Biochemist: The target is an HK97 gp10 family phage protein from Staphylococcus, with this sequence: MPNSKNMRVTIDSSRIRALEGKFAGSKERFDKALRKNVGLFSLEMESDSKALAPRQDGELENSIQSKTSFRNGVASSVTGSNLKYALRRHEEHERKGVYPLYRRGVKHPDYYYNGRGEITRAKSPVGGFQPGRKYLHNAAILNKDNWYQTISDSLKESWE

The starting nanobody, numbered sequentially along its chain, is: EVQLVESGGGLVQPGGSLTLSCAASGFDVIDHIMAWYRQAPGKKRELVAGIRILGRTNYDDSVKGRFTISRDNAKNSVYLQMNSLRAEDTAVYYCARVPYHYPDGPYSVWGQGTLVTVSS

This is the structural model for those sequences.
Amino acid sequence: MPNSKNMRVTIDSSRIRALEGKFAGSKERFDKALRKNVGLFSLEMESDSKALAPRQDGELENSIQSKTSFRNGVASSVTGSNLKYALRRHEEHERKGVYPLYRRGVKHPDYYYNGRGEITRAKSPVGGFQPGRKYLHNAAILNKDNWYQTISDSLKESWE
Amino acid sequence: EVQLVESGGGLVQPGGSLTLSCAASGFDVIDHIMAWYRQAPGKKRELVAGIRILGRTNYDDSVKGRFTISRDNAKNSVYLQMNSLRAEDTAVYYCARVPYHYPDGPYSVWGQGTLVTVSS
């Protein structure tokens, strides 16, 4: 059976589900707030993941999507890419040295420096993280406090 | 259809204050990263402040503690409060909707700009 290796980071509300009835006001209001707020969180995760991803022609950045799903009272934010090389770019160790790029038959010497191409190196840092490897993992770290705030806001809105 | 319209620029003395406004139409600011950029004569356009979808803000080091970006989702507007203005803050200020953290994104939407002059 073929199994496509998709690079994904999942963040969900499952750990607080058992406490929903204790801390939330209305279940209906809480579910509505979760859908909205986790949706906004997903947009932020997608934006940070694209900003942290390596760039050459933008294909990887454009392929990164974040989607919200809501199942059995659990809201999930799933961010990833279906490109075949996305996992390799995420996990590949930085290679020492400098490597050329060949584009349209033209050699661009010194293009890759320590595993990062010229275009990736030109991307701005985000929250102290350099664009490159571990871009989904780093986006998740950057958004950890945002996730807690997303849950907190949803609980507060359940009492309105 | 998508538009950003800046206002609030003008002439102000060093140490003074100014509030820039950016009215958005054709989209909701809550769903996007919004930012203020500035461009002084002969210089590249540079990020001043950004506000992310979940409300986190970021600032260029030169304006931290003096400038505050904010938004009002009900009025679909973004603001830049500028305090303790200096001569080096003189520039055309642009509101932008960015697809992800800029400055290297090619699909940003820009306003027309509003001039801020800090001069005695």

Structural biologist: All structures and binding outcomes here are computed from modelled interfaces, not measured.

Biochemist: Gain, loss or no change from N58E in the binder's CDR2?

Structural biologist: A predicted gain, so E58 is carried forward. The replacement adds a negative charge, but neither asparagine nor glutamate makes a lasting contact with the target at this stage, so the contacts don't explain the improvement.

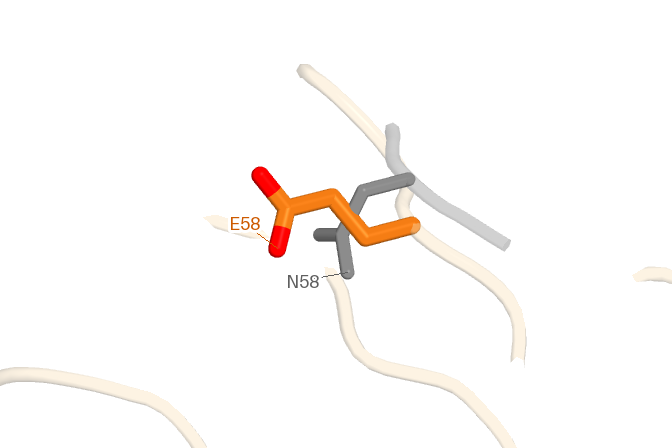
N58E, with no target residue near enough to draw; close-ups show old side chains in gray, new ones in orange and target residues in blue. The close-ups each come from a single predicted structure, whose polar contacts are dashed; the text follows the consensus of the predictions, so the two can differ.

Biochemist: Does R56S, also in CDR2, cost us anything in binding?

Structural biologist: Yes, predicted binding drops sharply. R56 forms salt bridges with the target's E44 and D48, whereas the serine candidate has no reliable bound position. A short, neutral side chain probably cannot reach or complement that acidic patch.

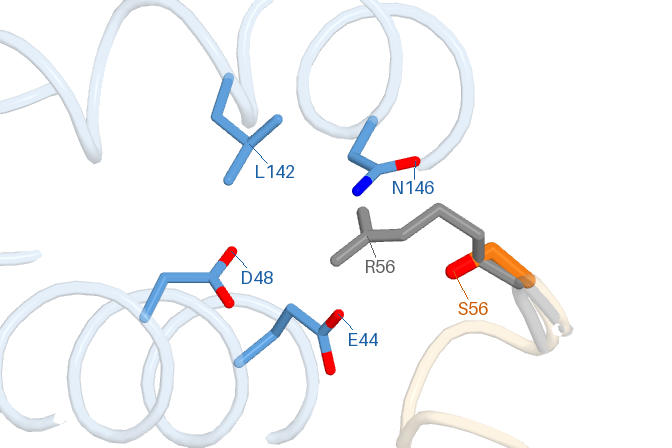
R56S overlaid on the earlier pose, with target E44, D48, L142 and N146.

Biochemist: Would you keep the L54W candidate or drop it?

Structural biologist: Drop it; modelled binding suffers badly. This CDR2 leucine nestles against target L40, F41, E44 and N146. With tryptophan the binder's placement becomes uncertain, suggesting that the large ring doesn't fit the space leucine fills.

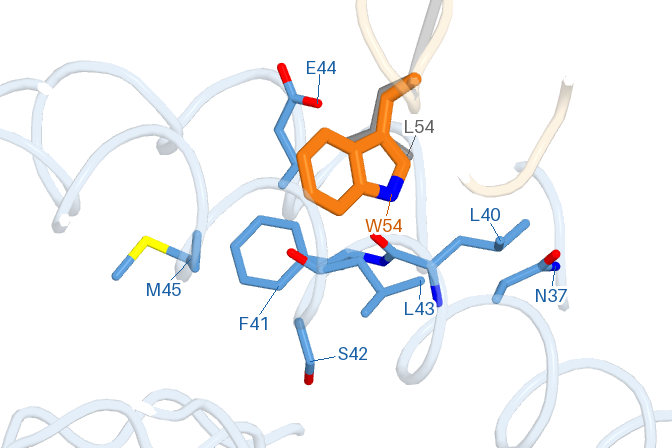
L54W overlaid on the earlier pose, with target residues including L40, F41 and E44.

Biochemist: How does predicted affinity change with I53N, next door?

Structural biologist: It falls steeply. I53 lies against target L40, L43 and E44, and its backbone hydrogen-bonds to E44. Asparagine gives no dependable complex, plausibly because a polar amide is a poor partner for those leucines.

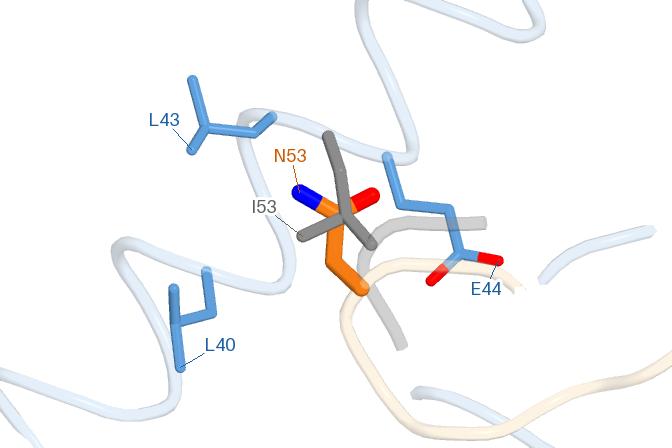
I53N beside target L40, L43 and E44.

Biochemist: Gain, loss or no change from I53L?

Structural biologist: A large predicted loss. Leucine keeps the size and hydrophobicity, yet the fit against target L40, L43 and E44 gives way to an uncertain placement. I infer that shape matters, since isoleucine branches closer to the backbone.

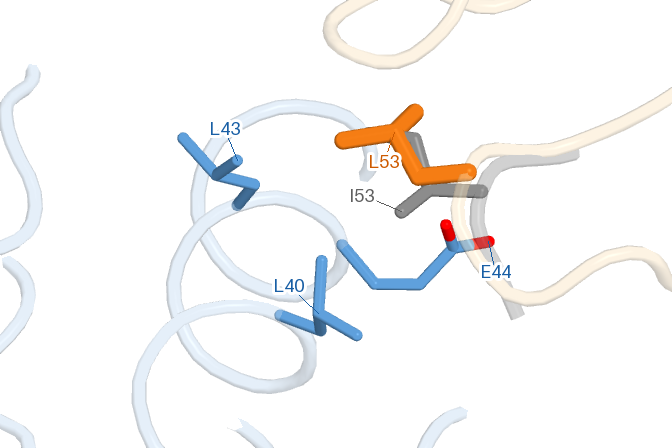
I53L beside target L40, L43 and E44.

Biochemist: Is there any binding cost to R52I in CDR2?

Structural biologist: Yes, a heavy one is predicted. R52 rests against target E44 and forms salt bridges with E44 and D48. Isoleucine cannot pair with those charges, which may be why no convincing binding arrangement emerges.

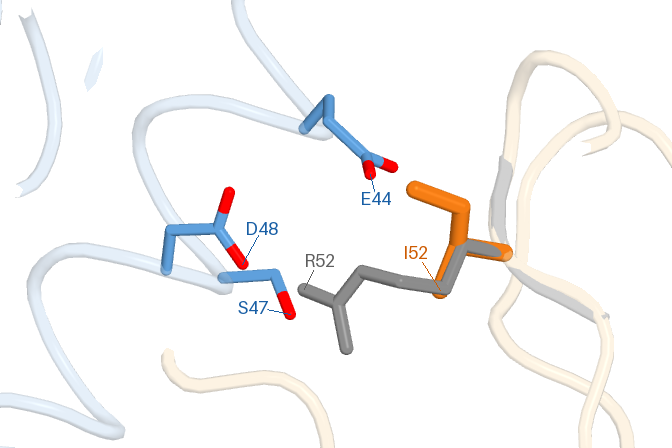
R52I overlaid on the earlier pose, with target E44, S47 and D48.

Biochemist: Would you keep or drop I33L, in CDR1?

Structural biologist: Drop it; predicted binding suffers. I33 only grazes target S47, and leucine holds no consistent contact. Binder Y102 now meets target R55, but binder R56 loses its salt bridges and binder Y100 leaves target S47. Position 33 may therefore help support the neighbouring loops.

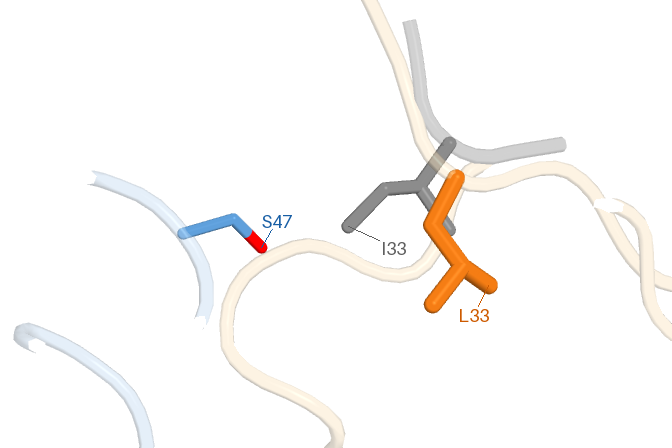
I33L near target S47.

Biochemist: Describe the change in predicted affinity from R52Y with I53Q.

Structural biologist: It falls a long way. The pair removes the charge facing target E44 and D48 and the hydrophobic side chain against L40 and L43, and the binder has no settled position. Either replacement could be responsible.

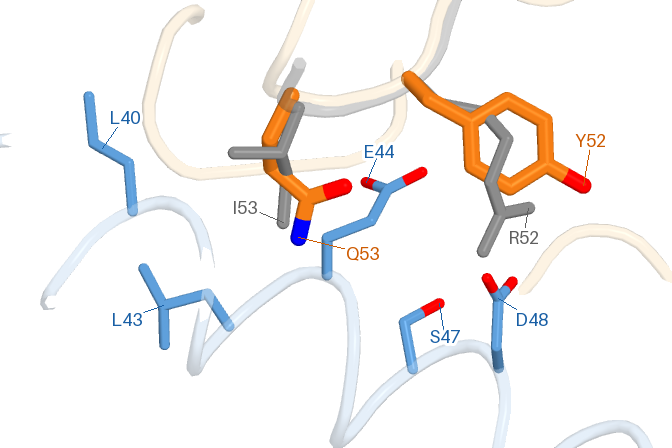
R52Y and I53Q overlaid on the earlier pose, with target L40, L43, E44, S47 and D48.

Biochemist: Gain, loss or no change from P103D, in CDR3?

Structural biologist: A computed gain, so D103 joins E58 in the best design so far. Proline simply leans on target S124. Aspartate keeps that contact and adds hydrogen bonds to the serine's side chain and backbone, while binder Y100 gains one to target E61. This target loop seems to suit a hydrogen-bond acceptor.

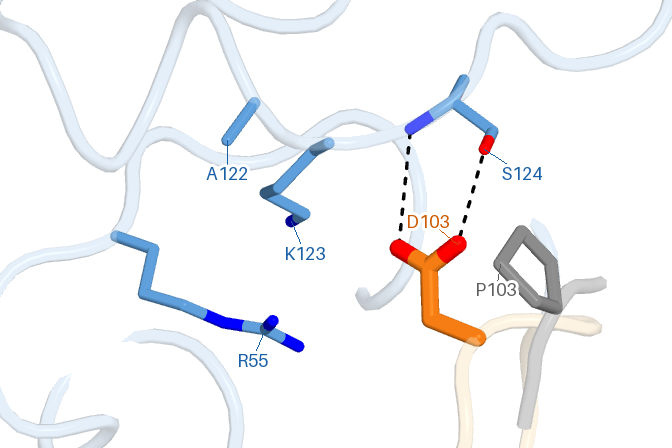
P103D with target R55, A122, K123 and S124.

Biochemist: Do L54Y in CDR2 and P99A in CDR3 together cost us anything?

Structural biologist: Yes, much of the predicted binding is lost. L54 fits against target L40, F41, E44 and N146, while P99 only brushes target S47. With both replaced, the binder cannot be placed reliably. After L54W I suspect the aromatic ring, but the effects aren't separated.

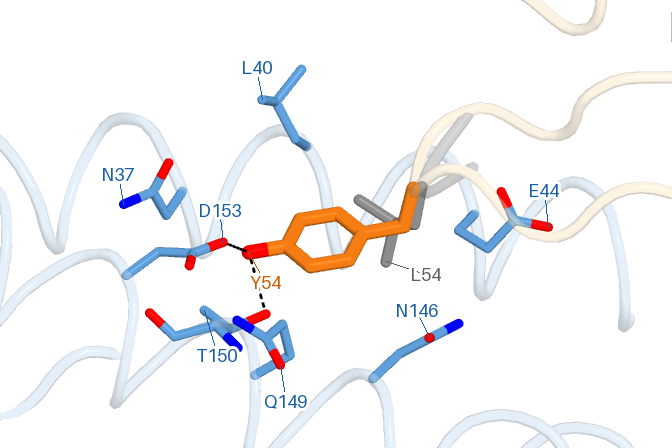
L54Y with target residues including L40, E44 and N146.

Biochemist: Would you keep a candidate with P99L and Y107N, both in CDR3?

Structural biologist: Keep it; modelled binding improves, and both enter the best design so far. Leucine, like proline, just skims target S47, and neither residue at 107 engages the target steadily. Binder Y100 even loses its hydrogen bonds to target R55 and E61. The contacts don't account for the gain, and neither replacement can take sole credit.

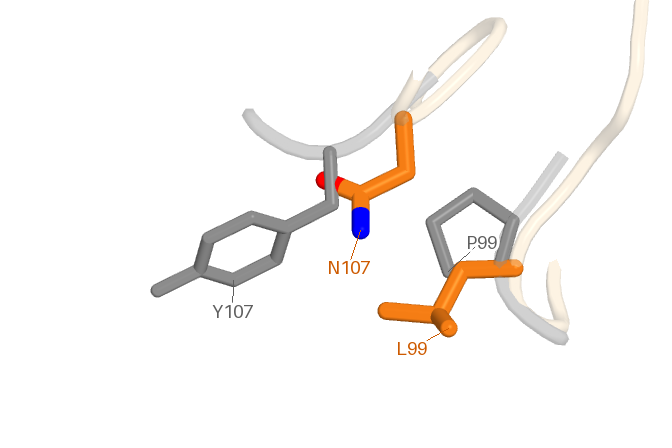
P99L and Y107N, with no target residue near enough to draw.

Biochemist: What does R56S do to predicted affinity on this background?

Structural biologist: It falls, though less severely than before. Arginine's salt bridges to target E44 and D48 and its contact with L142 dwindle to a faint touch on E44. Binder E58 also loses a hydrogen bond that it now makes to the backbone of target G127. New contacts, including a salt bridge from binder D103 to target R55, apparently don't compensate.

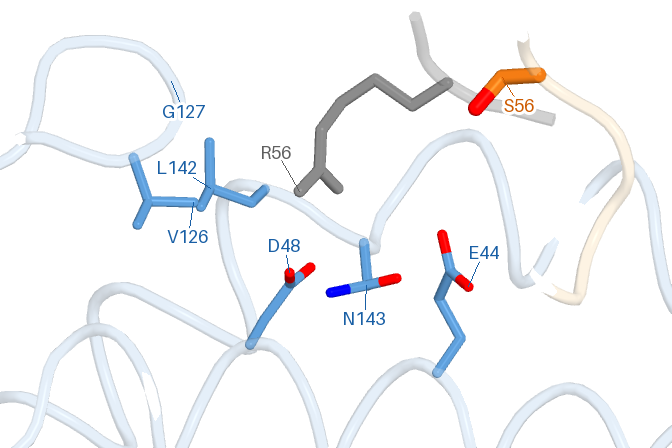
R56S with target residues including E44, D48, G127 and L142.

Biochemist: Gain, loss or no change from I53R with Y100I?

Structural biologist: A large predicted loss, with no trustworthy bound arrangement. Arginine brings charge to where I53 meets target L40 and L43, while isoleucine removes the CDR3 ring lying across target S47, K50, A51 and E61. Both could plausibly hurt.

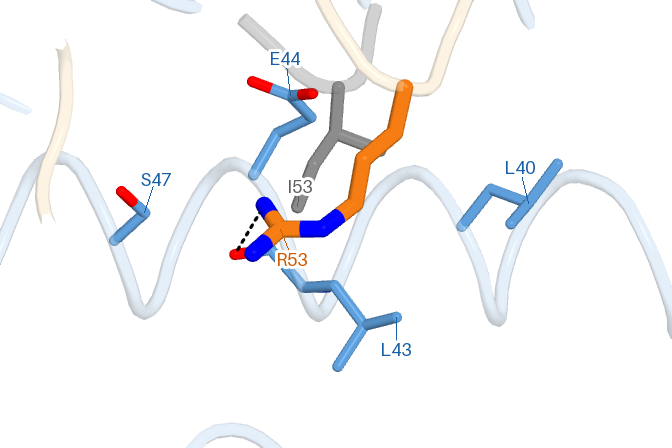
I53R with target L40, L43, E44 and S47.

Biochemist: Does H101A, in CDR3, cost us any binding?

Structural biologist: Yes, the computed loss is large. H101 sits against target A51, S124 and V126 and hydrogen-bonds to the S124 backbone, whereas alanine only just reaches S47, A51 and V126. Binder R56 also loses its salt bridge to target D48. The histidine ring probably supplies the bulk and polarity to span the target's helix and loop.

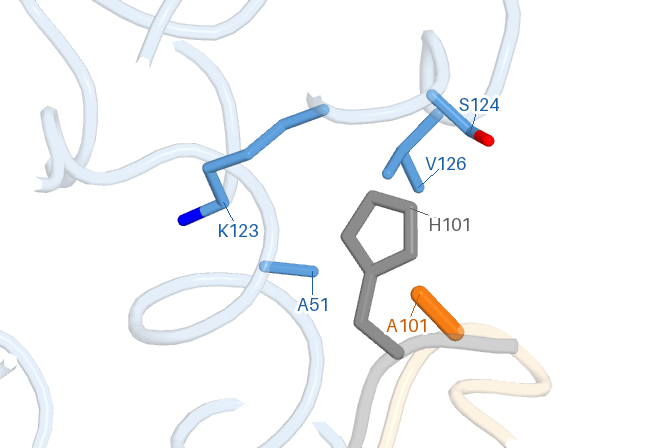
H101A with target A51, K123, S124 and V126.

Biochemist: Keep or drop E58N with D103P, which restores those starting residues?

Structural biologist: Drop it; predicted binding suffers greatly. The hydrogen bonds from E58 to target G127 and from D103 to target S124 vanish, leaving neither position in stable contact. Binder H101 also loses its hydrogen bond to S124, and binder D104 its salt bridge to target R55. That agrees with the earlier individual gains, though each reversal's share is unknown.

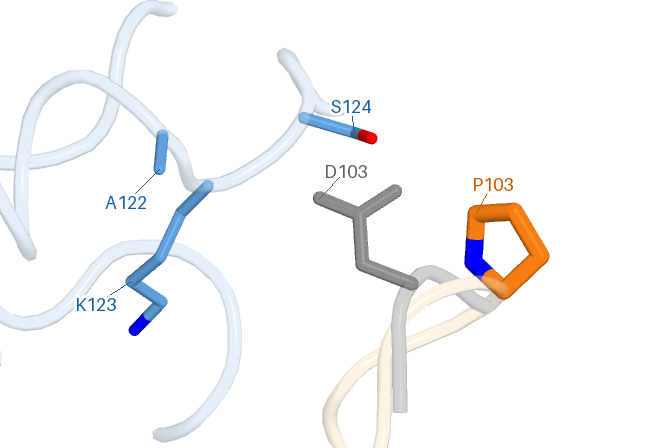
D103P with target A122, K123 and S124.

Biochemist: Describe the change in predicted affinity from I53H with Y100F.

Structural biologist: It falls sharply. Histidine adds a hydrogen bond to target E44 but gives up L40. Phenylalanine retains tyrosine's contacts with target S47, K50, A51 and E61, and binder E58 loses its bond to target G127. Earlier results make position 53 the likelier cause, but the missing tyrosine hydroxyl could matter too.

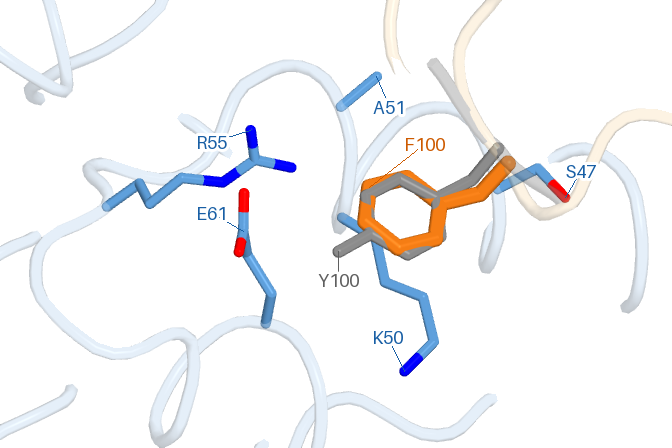
Y100F with target S47, K50, A51, R55 and E61.

Biochemist: Gain, loss or no change from D103G with N107R?

Structural biologist: A predicted loss. Glycine gives up aspartate's hydrogen bonds and scarcely meets target S124, while position 107 goes from no regular contact to a glancing one with target N62. Binder H101 and E58 lose their bonds to the target's backbone as well. A looser hold on that loop is plausible, though neither replacement is isolated.

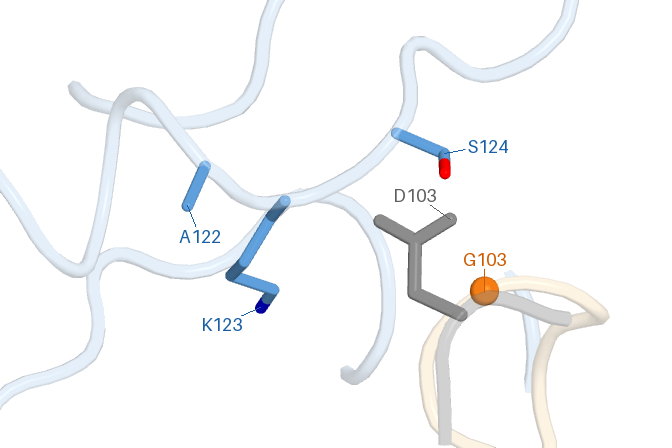
D103G with target A122, K123 and S124.

Biochemist: Does D31L in CDR1, combined with R56S, cost us anything?

Structural biologist: Yes, modelled binding weakens. D31 only grazes target L40 and L43, and leucine settles against L43, but binder I30 leaves target L40. Serine again forfeits the salt bridges to target E44 and D48, and the new hydrophobic contact doesn't appear to make up for it.

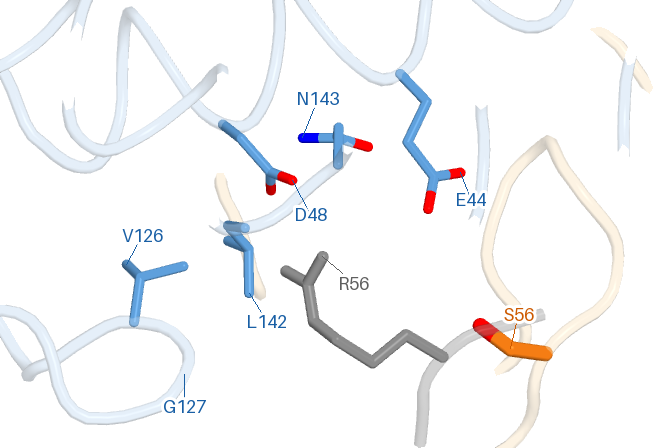
R56S with target residues including E44, D48, V126 and L142.

Biochemist: Which design is best overall?

Structural biologist: The one carrying N58E, P99L, P103D and Y107N. Its predicted binding is far better than the starting nanobody's, and its interface is modelled with confidence. Its sequence is: EVQLVESGGGLVQPGGSLTLSCAASGFDVIDHIMAWYRQAPGKKRELVAGIRILGRTEYDDSVKGRFTISRDNAKNSVYLQMNSLRAEDTAVYYCARVLYHYDDGPNSVWGQGTLVTVSS

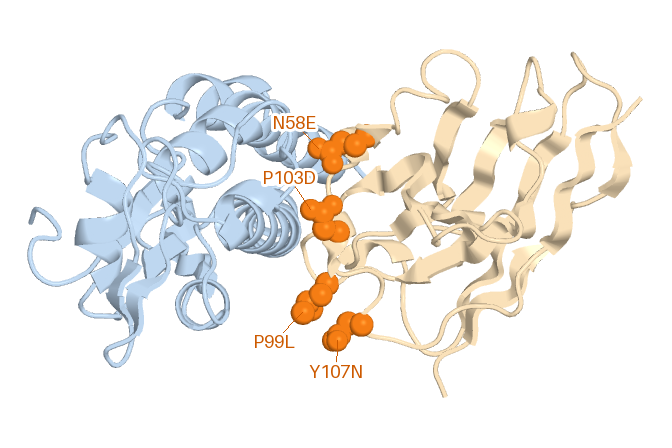
The final complex, with the target pale blue, the binder pale orange and side chains that differ from the start as orange spheres.

Biochemist: So what does this target want from a binder?

Structural biologist: In CDR2, the predictions favor arginines at 52 and 56 facing the target's acidic E44 and D48. Beside them, the aliphatic I53 and L54 cover the helical patch of target L40, F41 and L43, with binder I30 also touching L40.

In CDR3, they favor the Y100 ring across target S47, K50, A51 and E61, and H101 reaching between target A51 and the S124 loop. Acidic binder residues complete the interface: D103 hydrogen-bonds to target S124, D104 pairs with target R55, and E58 in CDR2 reaches the backbone of target G127. L99 and N107 are favored as a pair, for reasons the contacts leave open.

The predictions argue against removing either arginine, putting large aromatics at 54, trimming H101 or giving up the carboxylates at 58 and 103. Even conservative replacements need care, since leucine in place of isoleucine lowers predicted binding at 33 and lowers it greatly at 53.